The target is a GNAT family acetyltransferase from Bacillota.

Target sequence: MEIYEVEKRTAQLLTSLLDIWEGSVRATHHFLSDAEIDRIREYVPQALTGVKHLIVAKNDRGEPVAFMGTDLDEQGDPYPLLYMKLM

Starting antibody Fv, numbered sequentially along each chain: VH: QVQLVQSGGGLVQPGGSLRVSCAASGFPSSSFYLDWVRQAPGKGFEWVGRSGNEFKNYTTEYAASVRGRFTISRHTSEDLLYLELNTVKTEDTAVYFCAREGGGFGGGGILLVGFDIWGQGTMVTVSS VL: DIQMTQSPSSVSASVGDRVIITCRASQGISSFLAWYQQKPGRAPRLLIYDASSLASGVPSRFSGRGSGTEFTLTINSLQPEDFATYYCQQDFSTPFTFGGGTKVEIK

Predicted starting complex, target first:
Amino acid sequence: MEIYEVEKRTAQLLTSLLDIWEGSVRATHHFLSDAEIDRIREYVPQALTGVKHLIVAKNDRGEPVAFMGTDLDEQGDPYPLLYMKLM
Amino acid sequence: QVQLVQSGGGLVQPGGSLRVSCAASGFPSSSFYLDWVRQAPGKGFEWVGRSGNEFKNYTTEYAASVRGRFTISRHTSEDLLYLELNTVKTEDTAVYFCAREGGGFGGGGILLVGFDIWGQGTMVTVSS
Amino acid sequence: DIQMTQSPSSVSASVGDRVIITCRASQGISSFLAWYQQKPGRAPRLLIYDASSLASGVPSRFSGRGSGTEFTLTINSLQPEDFATYYCQQDFSTPFTFGGGTKVEIK
């Protein structure tokens, strides 16, 4: 497994990360309905484009299996959001 | 700075055509849904339609009141959004706003932010 | 289509007053509701998103609450710059729809 910070946020990469996001959220966020998840899903790619730091874990075949977005709170400190592919 | 700057508009006769434009700057507009919203004089707002982002291949949606008469399009390399009004009616008289659908990371997840950036508005008057 | 019903249509109030504006959706919209302020001749300004989150630069005297079908915007201690028209808007599904507006006027 290799972990790296993304330098170029291609559409192909963001599509893969969207699938990881959706799988993770549907498995762990049972308080959200399917309709709520579908609505939020429309904005995941633009959120990934705008996050300050985007970190990806890829498997030995180079396929993304997890990602973390980091942003800054009101004090300027990073707070990460982690999403993992479920096996 | 993040902004939407509109141009075009004016007087048009019923059955005529007009184009209004919206120029985005300060953000990667291809990554965002961009919408048209109108406000008739002295009235509230009516959503007109939107252009999807690059991940939706810029597909468009329209309110029933304008579907088939209005066309939303983009010039992606110039960060321009267009609204073409065709076969206009007097009830299309309004100030037309372009707006960005906000959204991003925050509060422990991804948040919908509503229309976080608006253009200044363009008056379209349909009168014979 | 989701209908948004906003009340009252107008409010006469004095500086320092608390103002409460109500918005009702014709069907459940979760928390996907925004509030806007509009002054005459101007574009609207986003105040609240996701029912209760303050937009950037919005004073803390504004607050929103609600989920499902019933929502409120509260202005604590009204200021001179708050005399405007306020609109709710659902962003749960297209067509996105707005309340009819509430005009807040000087008493």

All structures and binding effects here are computed rather than measured, and may be mistaken.

## Step 1

What follows from changing heavy glycine 109 to tyrosine and light phenylalanine 32 to tyrosine?

Prediction: The pair ranks far lower, so the starting design remains the running best. Light Phe32 rests against target Glu36, Arg39 and Ile40, whereas its replacement finds no lasting contact. Heavy Tyr109, in CDR-H3, only grazes target Leu82.

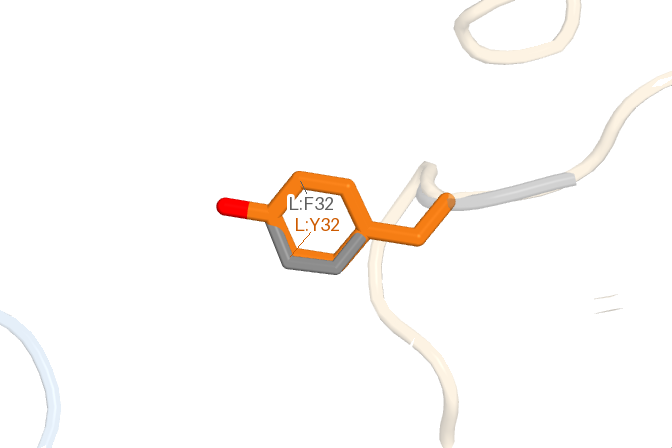
Light phenylalanine 32 to tyrosine (old side chain gray, new orange), with the old binder overlaid on the new pose and no target residue (otherwise blue) near enough to draw. In every panel, a dashed line is a polar contact in that particular model; the text follows the consensus of the predictions, so the two can differ.

## Step 2

How does the design fare with heavy serine 31 to glutamine, glycine 104 to tyrosine and leucine 111 to proline?

Prediction: It ranks higher and becomes the running best. Heavy Leu111 has no stable contact, but proline nestles against target Ile40, Tyr43, Val44 and Ala47, perhaps also stiffening CDR-H3. Heavy Gln31 adds a hydrogen bond to target Thr49, while position 104 still only brushes target Ala47.

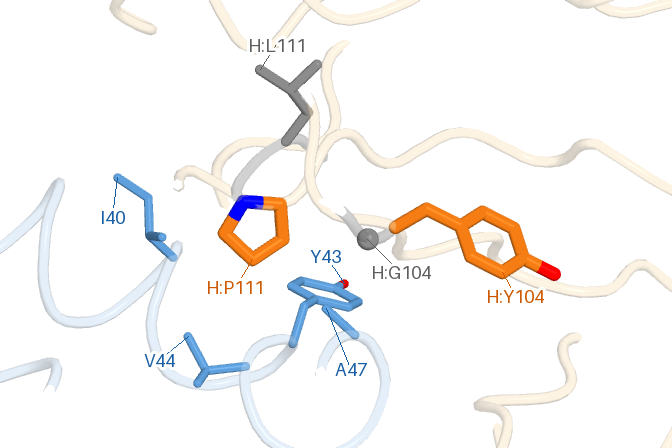
Heavy leucine 111 to proline and glycine 104 to tyrosine, with target Ile40, Tyr43, Val44 and Ala47.

## Step 3

What about heavy tyrosine 33 to tryptophan with glycine 109 to alanine?

Prediction: The calculation disfavors the pair, and it is dropped. In CDR-H1, tryptophan trades tyrosine's hydrogen bond with the target Glu42 side chain for one with its backbone. Heavy Ala109 keeps glycine's backbone bond to target Tyr83 but loses the one to Trp21.

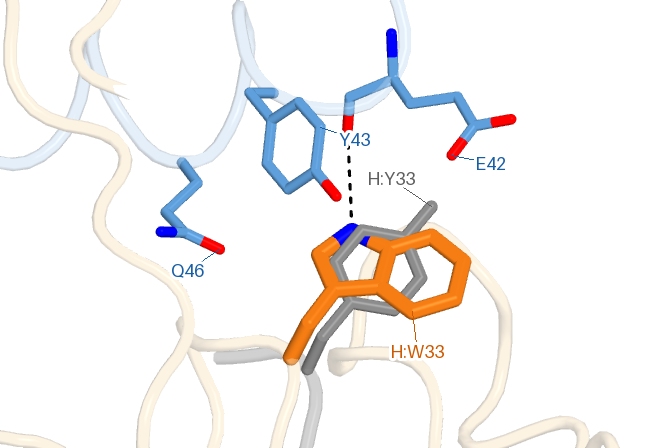
Heavy tyrosine 33 to tryptophan, with target Glu42, Tyr43 and Gln46.

## Step 4

What does heavy tyrosine 104 to asparagine do alone?

Prediction: It is predicted to be deleterious, so tyrosine stays. Asparagine gains contact with target Asp71, but hydrogen bonds from heavy Gln31 to target Thr49 and heavy Arg50 to target Tyr43 disappear. Tyrosine makes little contact itself, so its advantage may be indirect.

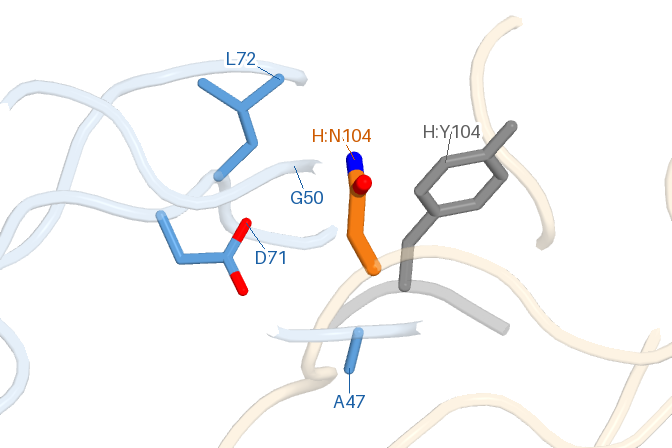
Heavy tyrosine 104 to asparagine, with target Ala47, Gly50, Asp71 and Leu72.

## Step 5

How do heavy asparagine 53 to aspartate and glycine 108 to alanine affect the design?

Prediction: It ranks far lower, and neither is kept. Heavy Asn53 hydrogen-bonds to target Gln46, and heavy Gly108 skims target His29 and Tyr83. The variant has no reliable modelled placement, so contacts cannot explain the result.

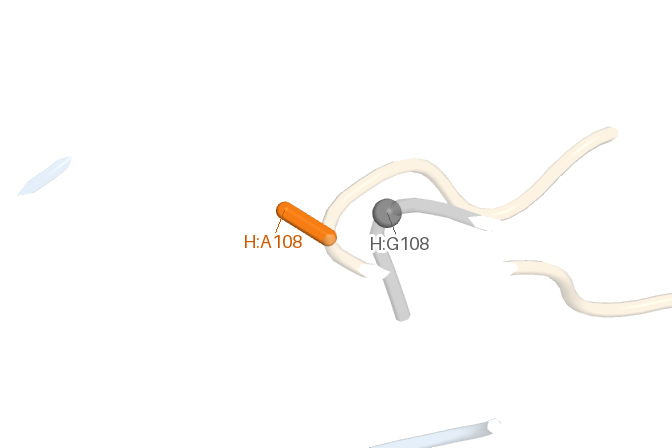
Heavy glycine 108 to alanine, with no target residue near enough to draw.

## Step 6

What comes of heavy tyrosine 33 to glycine with light phenylalanine 92 to tyrosine?

Prediction: This is expected to be a much weaker binder and is set aside. Light Tyr92 gains hydrogen bonds to target Glu36 and Arg39. Heavy Gly33, however, gives up tyrosine's bonds to target Glu42 and Gln46 and its packing against Tyr43, probably the greater effect.

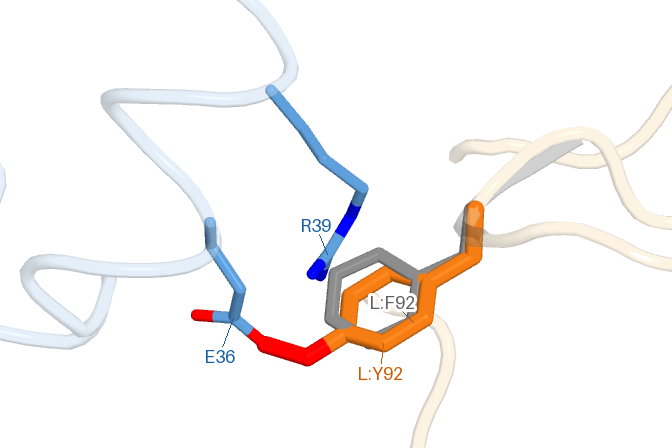
Light phenylalanine 92 to tyrosine, with target Glu36 and Arg39 and the old binder overlaid on the new pose.

## Step 7

Where do heavy glycine 102 to serine and isoleucine 110 to phenylalanine leave the design?

Prediction: The pair is predicted to be beneficial and joins the running best. Heavy Ile110 packs only against target Ile40, while phenylalanine also reaches Trp21, Val25, His29 and Leu32, a largely nonpolar patch suited to a broad ring. Heavy Ser102 gains a backbone hydrogen bond to target Gln46. Either replacement may contribute.

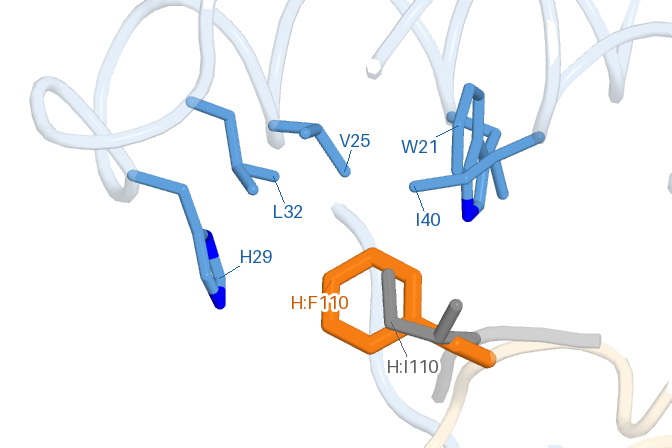
Heavy isoleucine 110 to phenylalanine, with target Trp21, Val25, His29, Leu32 and Ile40.

## Step 8

What is the effect of heavy lysine 56 to asparagine with glycine 103 to arginine?

Prediction: The calculation strongly disfavors them, and the running best stands. Neutral asparagine loses lysine's salt bridge to target Glu42. Heavy Arg103 reaches target Tyr43 and Gln46 but forfeits glycine's backbone-to-backbone hydrogen bond with target Ala47.

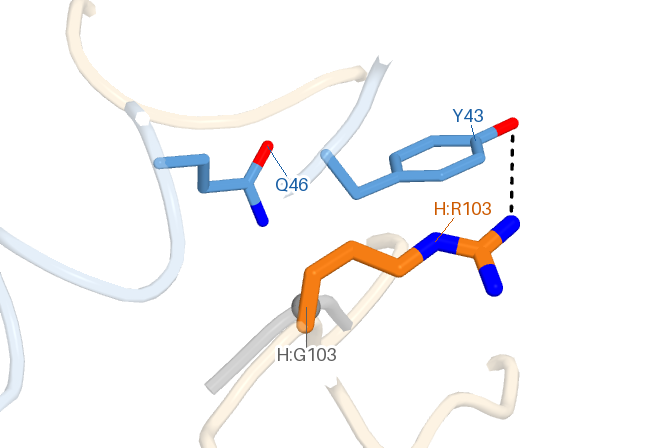
Heavy glycine 103 to arginine, with target Tyr43 and Gln46.

## Step 9

How does heavy asparagine 53 to isoleucine fare alone?

Prediction: It is expected to give a stronger binder and becomes the running best. Asparagine by now only grazes target Gln46, whereas isoleucine lies against both Pro45 and Gln46. Nearby in CDR-H2, heavy Phe55 gains target Ala11 and Thr15 while leaving Thr49. Nonpolar packing seems to suit this helical surface.

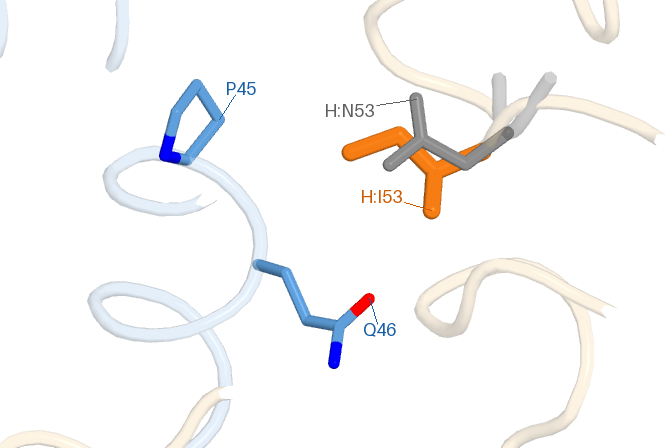
Heavy asparagine 53 to isoleucine, with target Pro45 and Gln46.

## Step 10

What happens with heavy proline 111 to alanine?

Prediction: The design ranks far lower, so proline stays. Alanine loses the packing against target Ile40, Tyr43, Val44 and Ala47, and the backbone bonds from heavy Ser102 and Gly103 go too. This suggests that proline both fills the site and shapes the loop.

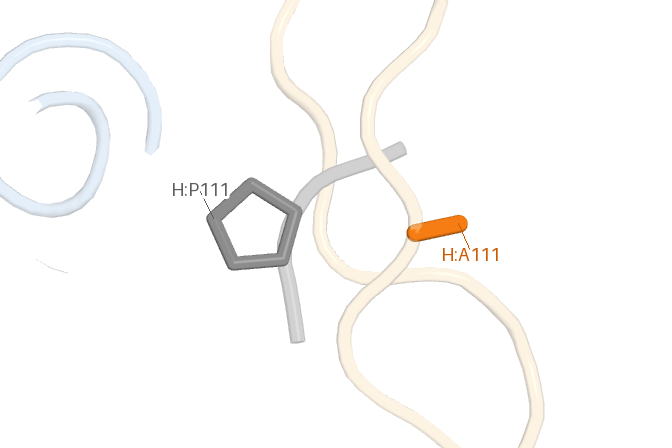
Heavy proline 111 to alanine, with the old binder overlaid on the new pose and no target residue near enough to draw.

## Step 11

What results from heavy tyrosine 33 to phenylalanine with glycine 109 to threonine?

Prediction: The pair is predicted to be strongly deleterious and is discarded. Phenylalanine still lies against target Tyr43, but without the hydroxyl it makes no hydrogen bond to target Glu42. Heavy Thr109 exchanges glycine's backbone bond to target Trp21 for contact with Met84.

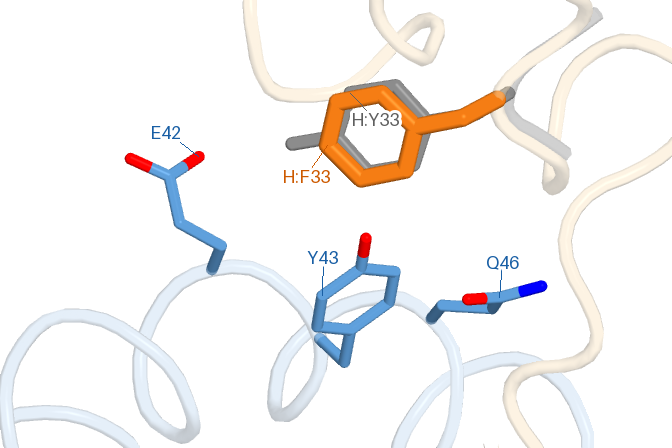
Heavy tyrosine 33 to phenylalanine, with target Glu42, Tyr43 and Gln46.

## Step 12

How do heavy glycine 103 to serine and light phenylalanine 96 to isoleucine compare with the running best?

Prediction: They rank far lower and are not kept. Serine touches target Gln46 but, small as it is, loses the backbone bond to Ala47. Light position 96 is peripheral with either side chain, making the heavy replacement the likelier cause.

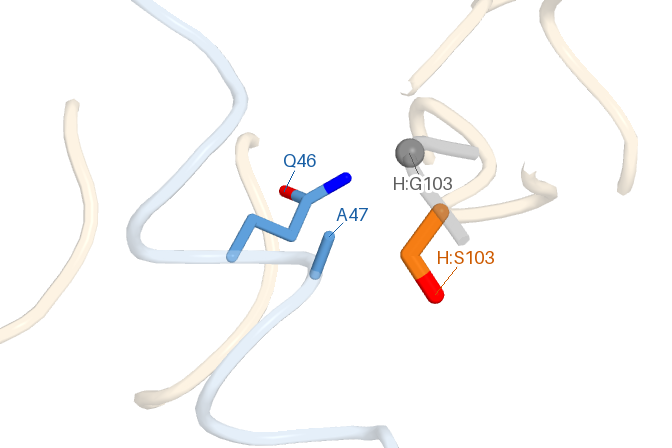
Heavy glycine 103 to serine, with target Gln46 and Ala47.

## Step 13

What about heavy glycine 108 to isoleucine with light serine 30 to asparagine?

Prediction: A much weaker binder is expected, so both are dropped. Light Asn30 preserves serine's hydrogen bond to target Glu36. Heavy Ile108 gains target His29 and Phe31, but neighboring heavy Gly109 loses its bond to target Trp21, possibly because the loop rearranges.

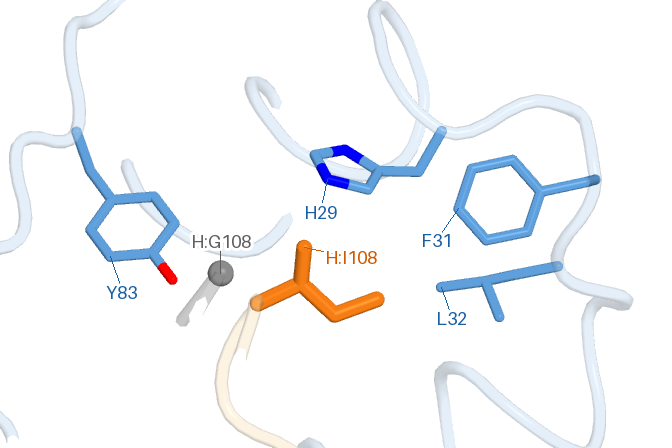
Heavy glycine 108 to isoleucine, with target His29, Phe31, Leu32 and Tyr83.

## Step 14

What do heavy tyrosine 104 to glutamate and glycine 106 to leucine bring?

Prediction: The calculation strongly disfavors the pair, leaving the running best unchanged. Both positions have only glancing contacts before and after, which explain little. Elsewhere, heavy Lys56 loses its salt bridge to target Glu42, and heavy Ser102 its bond to target Gln46.

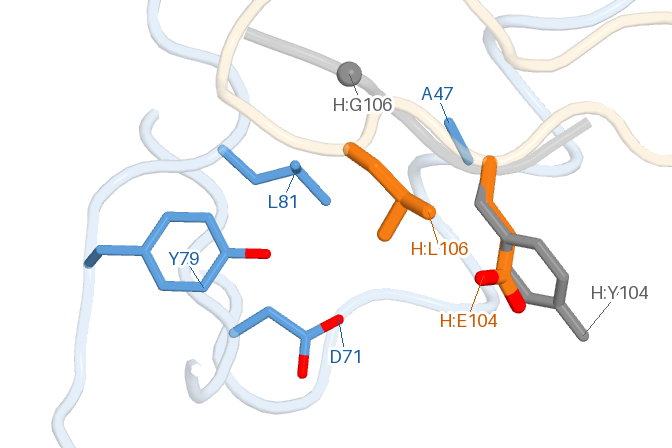
Heavy glycine 106 to leucine and tyrosine 104 to glutamate, with target Ala47, Asp71, Tyr79 and Leu81.

## Step 15

What follows from heavy phenylalanine 32 to aspartate, phenylalanine 55 to isoleucine and proline 111 to serine?

Prediction: The trio ranks far lower and is set aside. The binder shifts, and all three positions lose packing. Heavy Asp32 only brushes target Gln46, and heavy Ser111 has no lasting contact. Heavy Ile55 retains target Ala11 and Pro45 but misses Leu14, Thr15 and Leu18, which the larger ring covers.

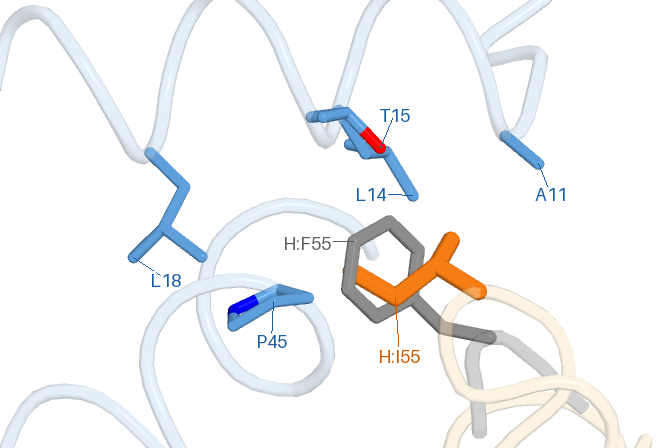
Heavy phenylalanine 55 to isoleucine, with target Ala11, Leu14, Thr15, Leu18 and Pro45.

## Step 16

How does the design respond to heavy phenylalanine 105 to tyrosine, heavy proline 111 to leucine and light phenylalanine 32 to tyrosine?

Prediction: The combination is predicted to be strongly deleterious and is not retained. Of proline's target partners, heavy Leu111 keeps only Tyr43, so hydrophobicity alone seems insufficient. Heavy Tyr105 trades target Leu48 and Leu82 for Gly69 and Leu81, and light Tyr32 holds only target Arg39.

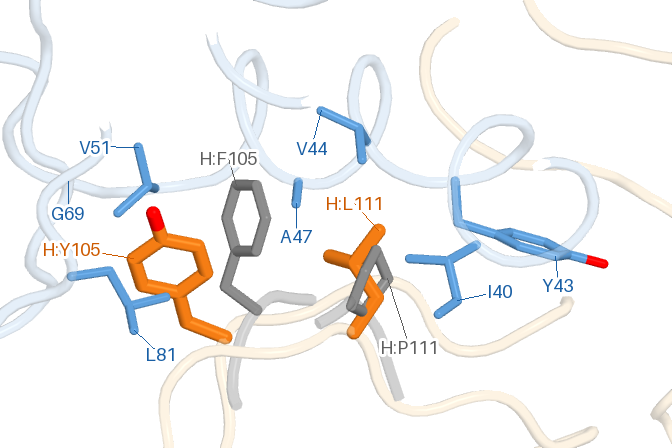
Heavy phenylalanine 105 to tyrosine and proline 111 to leucine, with target Ile40, Tyr43, Val44, Ala47, Val51, Gly69 and Leu81.

## Step 17

What does heavy glycine 103 to tryptophan do alone?

Prediction: It ranks far lower, and glycine stays. Tryptophan lies against target Gln46, Ala47 and Gly50 but, like arginine and serine, loses the backbone bond to Ala47. That close approach probably requires a residue without a side chain.

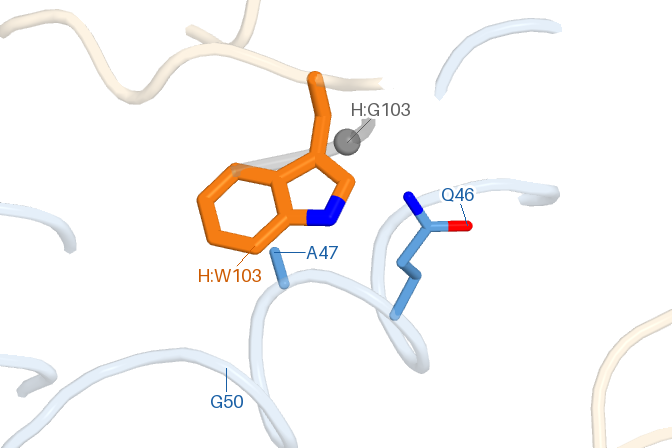
Heavy glycine 103 to tryptophan, with target Gln46, Ala47 and Gly50.

## Step 18

What comes of heavy arginine 50 to asparagine, phenylalanine 55 to arginine and glycine 106 to aspartate?

Prediction: The calculation strongly disfavors them, and none is kept. Heavy Arg50 hydrogen-bonds to target Tyr43, and heavy Phe55 covers a mostly nonpolar patch where a charge might fit poorly. With no dependable placement for the variant, the cause remains uncertain.

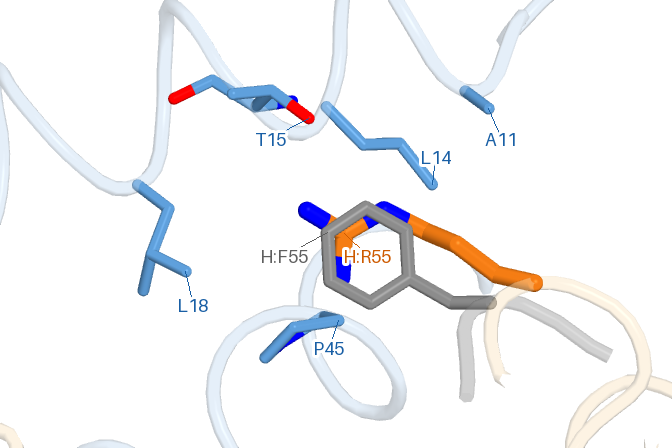
Heavy phenylalanine 55 to arginine, overlaid on the earlier design's pose, with target Ala11, Leu14, Thr15, Leu18 and Pro45.

## The resulting design

The overall best comes from step 9 and carries heavy Gln31, Ile53, Ser102, Tyr104, Phe110 and Pro111. It ranks far higher than the start, with a confidently predicted interface.

Final sequence: VH: QVQLVQSGGGLVQPGGSLRVSCAASGFPSSQFYLDWVRQAPGKGFEWVGRSGIEFKNYTTEYAASVRGRFTISRHTSEDLLYLELNTVKTEDTAVYFCARESGYFGGGGFPLVGFDIWGQGTMVTVSS VL: DIQMTQSPSSVSASVGDRVIITCRASQGISSFLAWYQQKPGRAPRLLIYDASSLASGVPSRFSGRGSGTEFTLTINSLQPEDFATYYCQQDFSTPFTFGGGTKVEIK

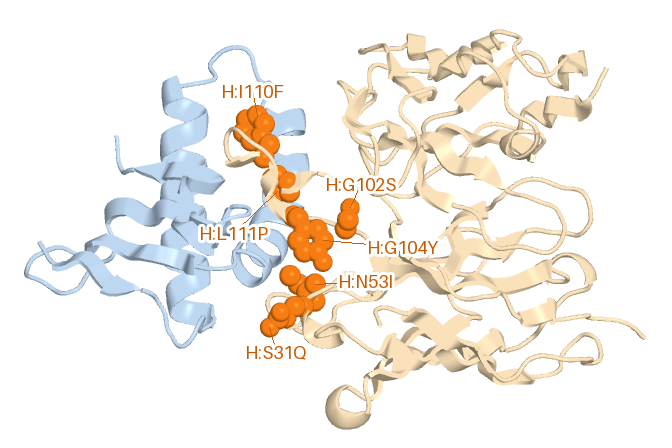
The final complex, with the target pale blue, the binder pale orange and side chains differing from the start as orange spheres.

## What this target wants

The predictions favor close packing along the target helix from Arg39 to Thr49, with proline at heavy 111, isoleucine at heavy 53 and glycine at heavy 103 for the backbone bond to target Ala47. Tyrosine is preferred to asparagine at heavy 104, apparently for indirect reasons.

Other preferences rest on combined replacements and are less certain. Phenylalanines at heavy 55, 105 and 110 cover nonpolar patches around target Leu14, Leu48 and Trp21, respectively, and light Phe32 covers target Glu36, Arg39 and Ile40. Target Glu42 is met by a hydroxyl from heavy Tyr33 and a positive charge from heavy Lys56.

The predictions argue against replacing heavy Pro111, shrinking the contacting rings or adding side chains at heavy 103, and more tentatively at heavy 106, 108 and 109. New contacts seldom appear to compensate for lost CDR-H3 backbone bonds.